# Mutational series of a minibinder against a DUF1801 domain-containing protein

The target is a DUF1801 domain-containing protein from Bacteroidota.

Target sequence: MPVTTETKEKIMASVKKILKQYAPPLVQKKTEGAMGYELMGNVEAAYGYKKELVPGMYFASTVIRKDSVAFYFFPTYMNAKEFLAVAPNTYKCLKGKTCFHFKKPEDVNEKELNAMMKKGIEYYKKQGWIK

Starting binder sequence: DEEEEAELLGELEQNRHQLNYLEFRIYKDKKASKATKDLVLKKIAAGEDIIEAKGGDTAEKVARVESLVEQAKKAMQ

Backbone model:
């Protein structure tokens, strides 16, 4: 059964409401482009001797897709085991390495998303990507 | 098909973030040998070139960049 536009908008609003609580210290990309609502760390990162400065290390984004709301959560790429431990129900929606697909409002587990966000921010502070 | 392309582009963007992360790590790695740094940066540059290339098959790009990411990670260990 296809996911309705109304359902996707409800899911998106729920995810954005949670994510916005963490900006600051996370920084929102000013323009919502093809990757939707995007958050990054608040410390400019320099690549070695080849690449340009980026304004902050990518953290997460959420975007409406045809049949789901995609939630990309980059901290899990670095240590999936710790995030699975705090978000076991959310991780049932994981597709690939960093992308969660939410299809129903109850897929958005507020307690687990908050735990993921807090743990991700702790990790980013440890790495120096959030000051 | 349009939906598949959007998802593949999302995956390719995640690969770009992975390359950025590895570059940041090699920049900060004071213990890596020159040979290791050169190899890792070569893999990263190759991945960036694939991402920046105009045209081509998106699924093929995703697969090739994922392979380069894994090669770079392995070289760092």
């Amino acid at each position: 059964m296809p996911v309705t536009t109304e359902t996707k908008e409800k899911i998106m609003a729920s995810v954005k409401k949670i994510l916005k609580q963490y900006a600051p210290p996370l920084v929102q990309k000013k323009t919502e482009g093809a990757m939707g609502y995007e958050l990054m760390g608040n410390v400019e990162a320099a690549y070695g001797y080849k690449k340009e400065l980026v304004p902050g290390m990518y953290f997460a984004s959420t975007v409406i897709r045809k049949d789901s709301v995609a939630f990309y959560f980059f901290p899990t790429y670095m240590n999936a085991k710790e995030f699975l431990a705090v978000a076991p129900n959310t991780y049932k929606c994981l597709k690939g390495k960093t992308c969660f697909h939410f299809k129903k409002p109850e897929d958005v587990n507020e307690k687990e998303l908050n735990a993921m966000m807090k743990k991700g921010i702790e990790y980013y502070k440890k790495q120096g990507w959030i000051k | 098909d349009e939906e598949e392309e959007a998802e593949l582009l999302g995956e390719l963007e995640q690969n770009r973030h992975q390359l950025n992360y590895l570059e940041f790590r090699i920049y900060k790695d004071k213990k890596a040998s020159k040979a290791t740094k050169d190899l890792v940066l070569k893999k990263i540059a190759a991945g960036e070139d694939i991402i920046e290339a105009k045209g081509g098959d998106t699924a093929e790009k995703v697969a090739r960049v994922e392979s380069l990411v894994e090669q770079a990670k392995k070289a760092m260990q």

All structures and effects on binding are computational predictions, not measurements.

(1) Glu3 to Lys and Gln14 to Met, both in helix 1 of the starting binder, make the modelled interaction much weaker. In the starting design, Glu3 rests against target Lys66, while Gln14 hydrogen-bonds to target Tyr58 and Thr98 and lies against Tyr72. The variant cannot be placed reliably on the target. Methionine cannot replace the amide's hydrogen bonds, and Lys3 may repel target Lys66, so either mutation could be responsible. The starting design remains the template, meaning the best design so far, from which each variant is made and against which it is compared.

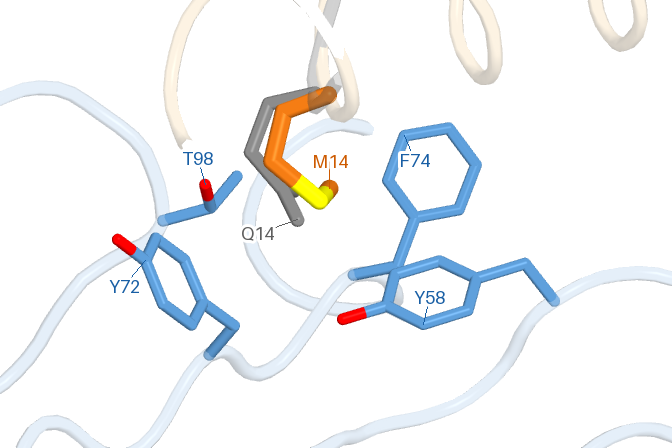
Gln14 to Met, overlaid on the template's pose, with the old side chain in gray, the new one in orange and target Tyr58, Tyr72, Phe74 and Thr98 in blue. The close-ups each come from a single predicted structure, whose polar contacts are dashed; the text counts only contacts that most of the models share.

(2) With His17 to Val and Tyr21 to Met in helix 1, the variant ranks far lower. Template His17 contacts target Tyr58 and Phe74, and template Tyr21 sits among target Phe74, Tyr77, Met78 and Trp129. No dependable binding mode is predicted after the change. Both mutations take a ring away from a largely aromatic surface, suggesting that hydrophobicity alone does not provide the fit. Neither is kept.

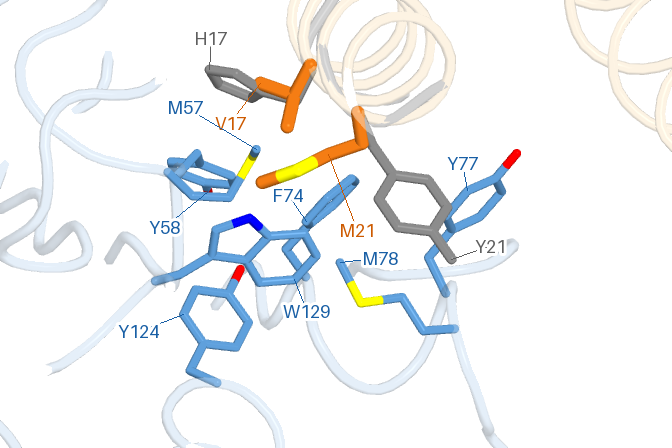
Tyr21 to Met and His17 to Val, overlaid on the template's pose, near target Tyr58, Phe74, Tyr77, Met78 and Trp129.

(3) Tyr21 to Leu is paired with Tyr27 to Leu, and the modelled interface deteriorates sharply. The binder's position becomes uncertain, and the template is unchanged. Because binder Tyr27, further along helix 1, has no stable target contact, the likelier cause is position 21, where leucine may be too short to span the target surface from Phe74 to Trp129.

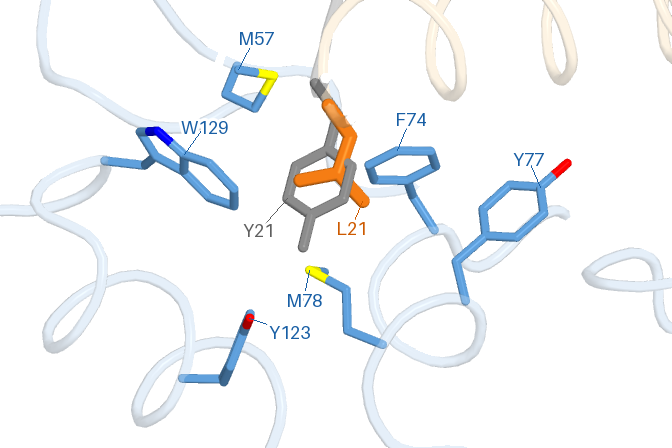
Tyr21 to Leu, with target Phe74, Tyr77, Met78 and Trp129.

(4) With Tyr27 to Arg alone, the modelled interaction gets stronger. Where the tyrosine has no consistent partner, the arginine lies near target Lys51. Two neighbouring positive charges would ordinarily be unfavorable, so the contacts do not explain the gain. This variant becomes the template.

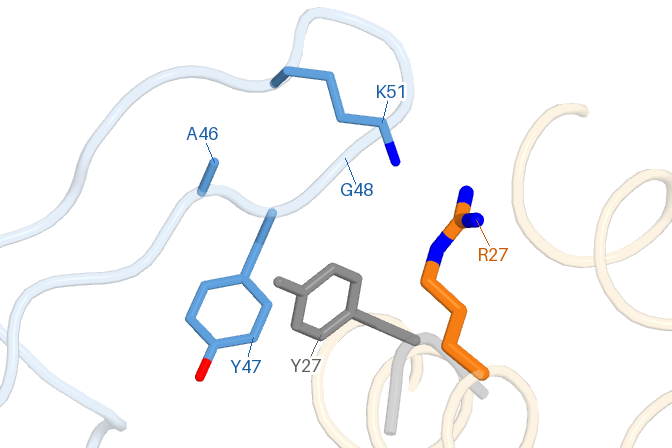
Tyr27 to Arg, with target Ala46, Tyr47, Gly48 and Lys51.

(5) A variant carrying Glu3 to Trp and His17 to Val ranks far lower. Template Glu3 touches target Lys66 and template His17 meets target Tyr58 and Phe74, but the replacements cannot be located with confidence. Val17 is shared with variant 2, which casts suspicion on the loss of the histidine, although neither variant isolates it. Both mutations are dropped.

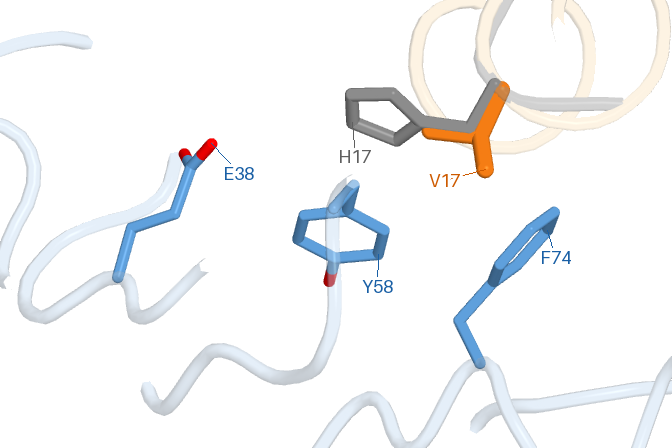
His17 to Val, overlaid on the template's pose, near target Glu38, Tyr58 and Phe74.

(6) Tyr21 to His and Phe24 to Asn, in helix 1, leave the modelled interaction much weaker. Binder His21 keeps target Phe74 and Trp129 but exchanges Tyr77 and Met78 for Met57 and Tyr58. Binder Asn24 hydrogen-bonds to target Trp129 in place of the phenylalanine's packing, and binder Gln14 gains packing against target Tyr58. The smaller, more polar side chains probably cover this hydrophobic patch less well, and the template is retained.

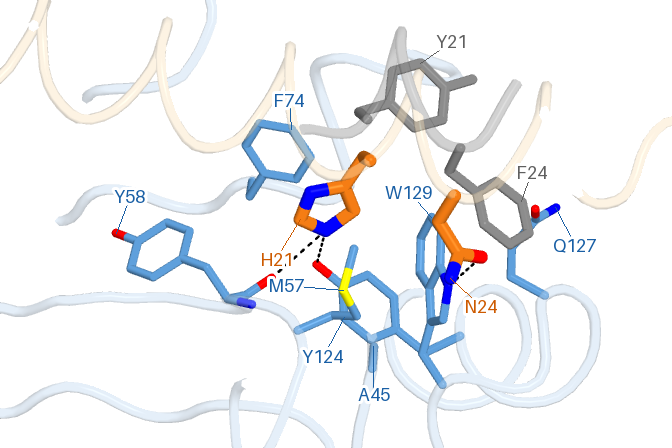
Tyr21 to His and Phe24 to Asn, with target Met57, Tyr58, Phe74 and Trp129.

(7) Glu3 to Asp leaves the ranking essentially unchanged. The shorter acid still lies against target Lys66 and adds a hydrogen bond to its backbone. Near the end of the binder helix, such a bond may do little more than replace one with water. The template keeps Glu3.

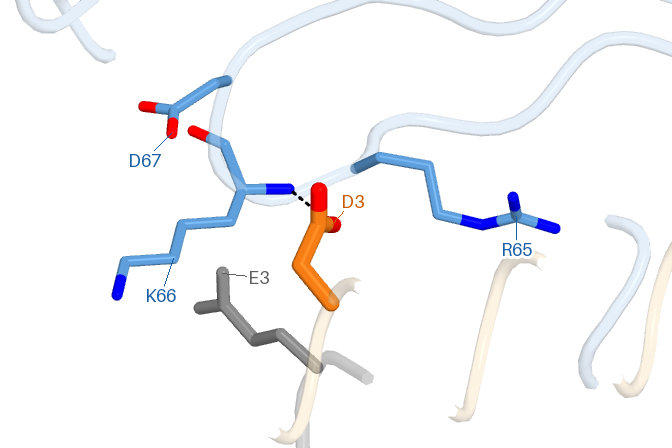
Glu3 to Asp, with target Arg65, Lys66 and Asp67.

(8) After Phe24 to Tyr, the modelled interaction is about as strong as before. The ring stays against target Trp129 and also reaches Tyr47, while binder Gln14 gains packing on target Tyr58. The position appears to accept either aromatic side chain, with no clear benefit from the hydroxyl. Phe24 stays.

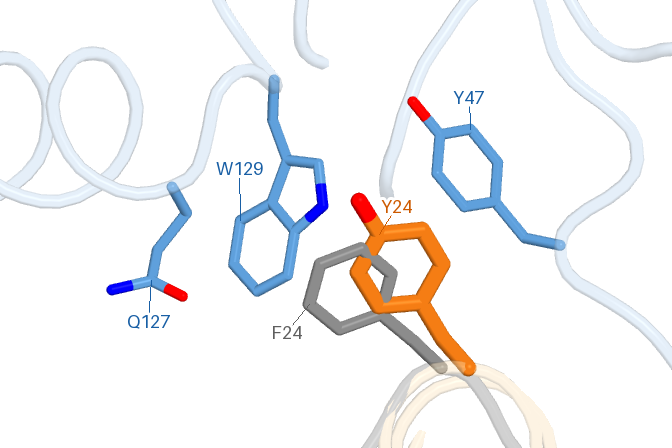
Phe24 to Tyr, with target Tyr47, Gln127 and Trp129.

(9) Glu11 to Asn and Asn20 to Val, both in helix 1, cause the modelled interface to deteriorate greatly. In the template, Glu11 only grazes target Tyr72, whereas Asn20 lies against target Tyr47. The variant yields no trustworthy complex and is set aside. The closer involvement of position 20 and valine's low helix propensity point toward Val20, but Asn11 could also unsettle the helix.

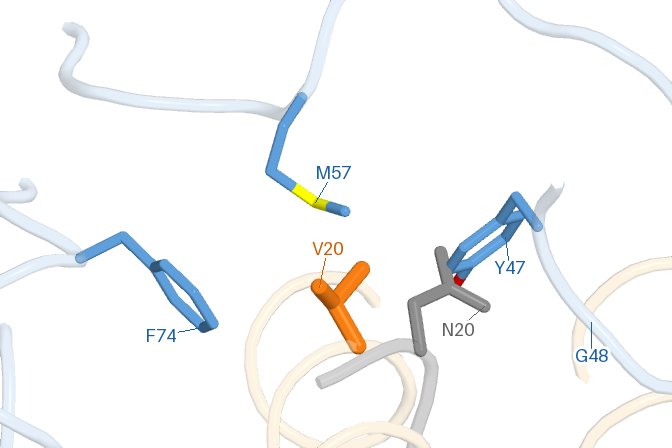
Asn20 to Val, with target Tyr47, Gly48, Met57 and Phe74.

(10) With Glu48 to Tyr in helix 2 and Lys73 to Glu in helix 3, the modelled interface improves. Binder Lys73 hardly reaches target Tyr77, but Glu73 packs against it, hydrogen-bonds to it and forms a salt bridge with target Lys97. Binder Tyr48 keeps the contact with target Tyr49 and gives up Gly48. Elsewhere, binder Glu7 meets target Arg65, while the salt bridges from binder Glu23 to target Lys51 and from binder Glu70 to target Lys97 disappear. The charge reversal at position 73 is the more plausible source of the gain, though it is not tested alone. Both mutations enter the template.

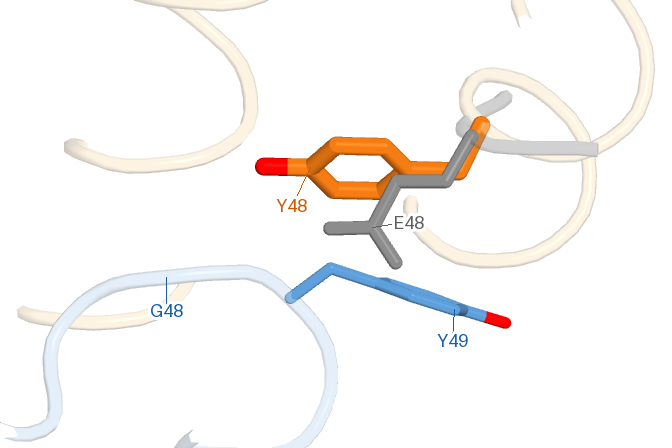
Glu48 to Tyr, with target Gly48 and Tyr49.

(11) The Glu23 to Leu variant ranks level with the template. This helix 1 glutamate only brushes target Gly48, Tyr49 and Lys51, whereas leucine settles against Gly48 and Tyr49. A nonpolar side chain seems tolerated beside this target loop, but the closer packing brings no evident advantage and is not adopted.

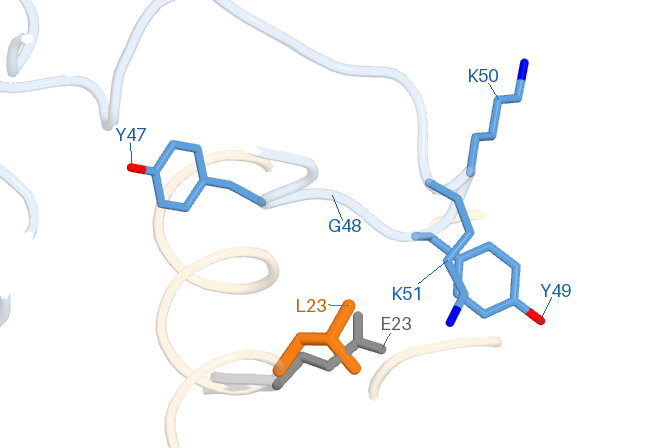
Glu23 to Leu, with target Gly48, Tyr49 and Lys51.

(12) When Gly10 to Asn in helix 1 accompanies Glu73 to Leu, the modelled interaction gets weaker. Binder Gly10 has only marginal contact with target Met35, Arg65 and Tyr72, and Asn10 packs against Met35. Binder Leu73, however, scarcely meets target Tyr77 and loses both the hydrogen bond to it and the salt bridge to target Lys97. This is consistent with a useful carboxylate at position 73, although a cost from Asn10 is not excluded. The template stands.

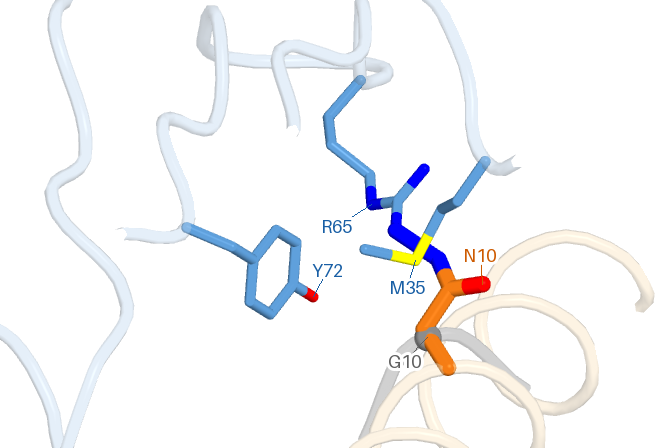
Gly10 to Asn, with target Met35, Arg65 and Tyr72.

(13) Glu23 to Arg, together with Ala45 to Ser in helix 2, makes no appreciable difference to the ranking. Binder Arg23 replaces the glutamate's glancing contacts with packing against target Gly48 and Tyr49 and a hydrogen bond to the Gly48 backbone. Binder residue 45 stays at the fringe of target Tyr49 in either form. As in variant 11, added contact at position 23 comes without a gain, and neither mutation is carried forward.

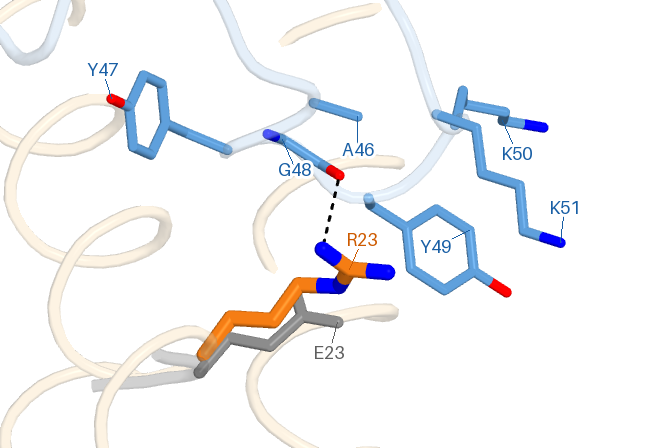
Glu23 to Arg, with target Tyr47, Gly48, Tyr49 and Lys51.

(14) Gly10 to Lys and Tyr48 to Glu give a variant that ranks higher. The restored binder Glu48 lies against target Gly48 as well as Tyr49, and hydrogen-bonds to the Tyr49 backbone. Binder Lys10, peripheral like the glycine, skims target Glu32, Val63, Arg65 and Tyr72. Along helix 1, Arg16 now packs against target Tyr47, His17 hydrogen-bonds to that tyrosine, and Asn20 bonds to the backbone of target Gly48. Better seating of this target segment may underlie the gain, which cannot be assigned to either mutation alone. The variant becomes the template.

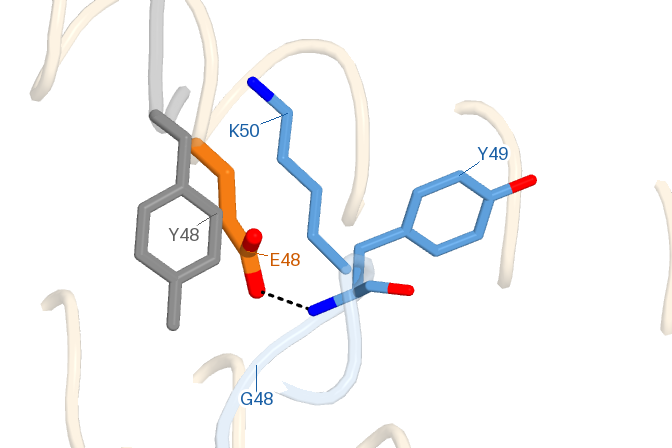
Tyr48 to Glu, with target Gly48, Tyr49 and Lys50.

(15) With Lys10 to Gly and Glu23 to Val, the modelled interaction gets stronger. Binder position 10 remains marginal. In this template, Glu23 packs against target Tyr49, bonds to its backbone and forms a salt bridge with target Lys51; Val23 simply rests on target Gly48. Meanwhile, binder Asn20 gains packing with target Gly48 and Met57, and binder Arg27 gains a hydrogen bond to the target Tyr49 backbone. The compact valine may let its neighbours approach the loop, but its effect is not separated from that of Gly10. Both pass into the template.

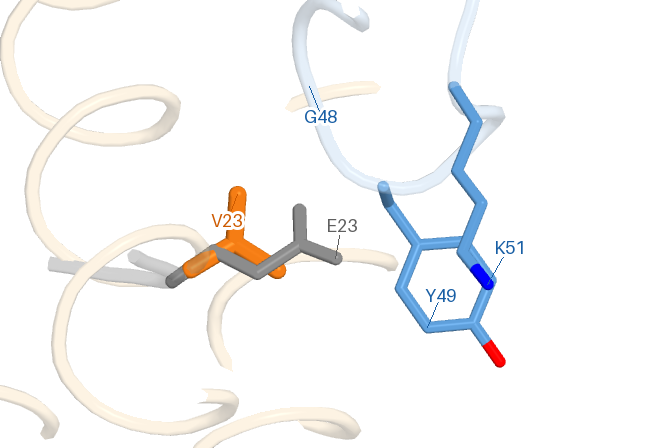
Glu23 to Val, with target Gly48, Tyr49 and Lys51.

(16) Gln18 to Met and Arg27 to Lys, in helix 1, leave the modelled interaction at much the same strength. Binder Met18 keeps the glutamine's contacts with target Phe74 and Tyr77 and adds Lys97. Binder Lys27 has no lasting contact, whereas the arginine bonds to the backbone of target Gly48 and Tyr49 and lies against Tyr49 and the like-charged Lys51. Binder His17 gains a backbone hydrogen bond to target Tyr47, and binder Phe24 trades target Gln127 for Met57. Gains and losses may cancel, or both mutations may be nearly neutral. Neither is retained.

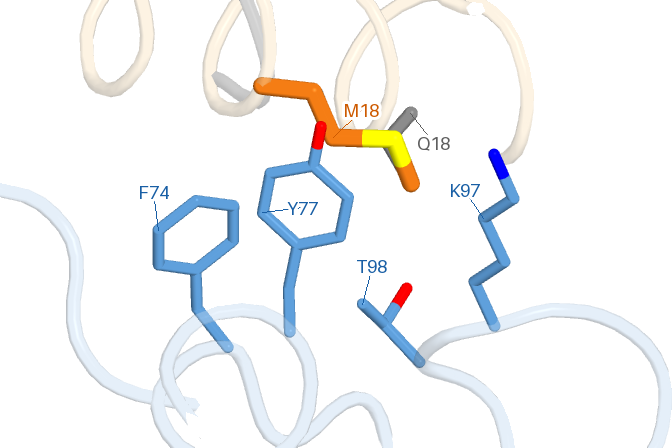
Gln18 to Met, with target Phe74, Tyr77, Lys97 and Thr98.

(17) For Glu3 to Asn with Glu13 to Lys, also in helix 1, the ranking holds roughly steady. Like Asp3 in variant 7, Asn3 keeps the contact with target Lys66 and bonds to its backbone. Binder Glu13 makes faint contact with target Met35, and Lys13 has no regular partner. Neither negative charge appears essential, and the template is left as it is.

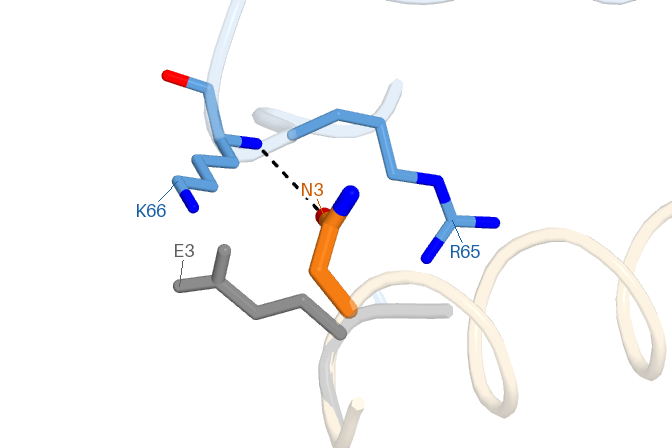
Glu3 to Asn, with target Arg65 and Lys66.

The best design overall is variant 15, which ranks far higher than the start and has a confidently predicted interface. Its net mutations are Glu23 to Val, Tyr27 to Arg and Lys73 to Glu, since positions 10 and 48 return to their starting residues.

Final binder sequence: DEEEEAELLGELEQNRHQLNYLVFRIRKDKKASKATKDLVLKKIAAGEDIIEAKGGDTAEKVARVESLVEQAEKAMQ

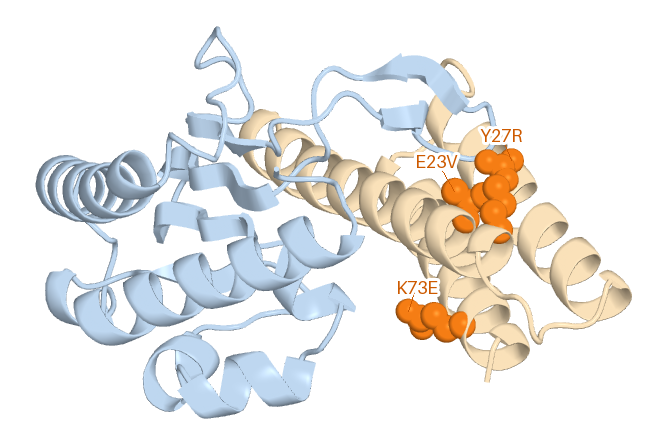
The final complex, with the target in pale blue, the binder in pale orange and the side chains that differ from the start as orange spheres.

Against this target, the predictions favor a helix 1 that meets aromatic residues with rings of its own: His17 against target Tyr47, Tyr58 and Phe74, Tyr21 against target Phe74, Tyr77, Met78 and Trp129, and Phe or Tyr at position 24 against target Trp129. Amides accompany these rings, with binder Gln14 bonding to target Tyr58 and Thr98 and binder Asn20 to the backbone of target Gly48. Support for these positions comes mostly from paired mutations, so their individual weights are uncertain.

Around this core, the predictions favor glutamate at binder position 73, facing target Tyr77 and Lys97, and the combination of binder Val23, Arg27 and Glu48 around the target loop at Gly48 and Tyr49. Of these, only Arg27 is shown to help on its own. Binder position 3 accepts Glu, Asp or Asn, and positions 13, 18 and 45 appear to tolerate the substitutions tried. The changes to avoid are those that accompany a weaker modelled interaction: Met, Leu or His for Tyr21, Asn for Phe24, and aliphatic replacements for Gln14, His17, Asn20 or Glu73.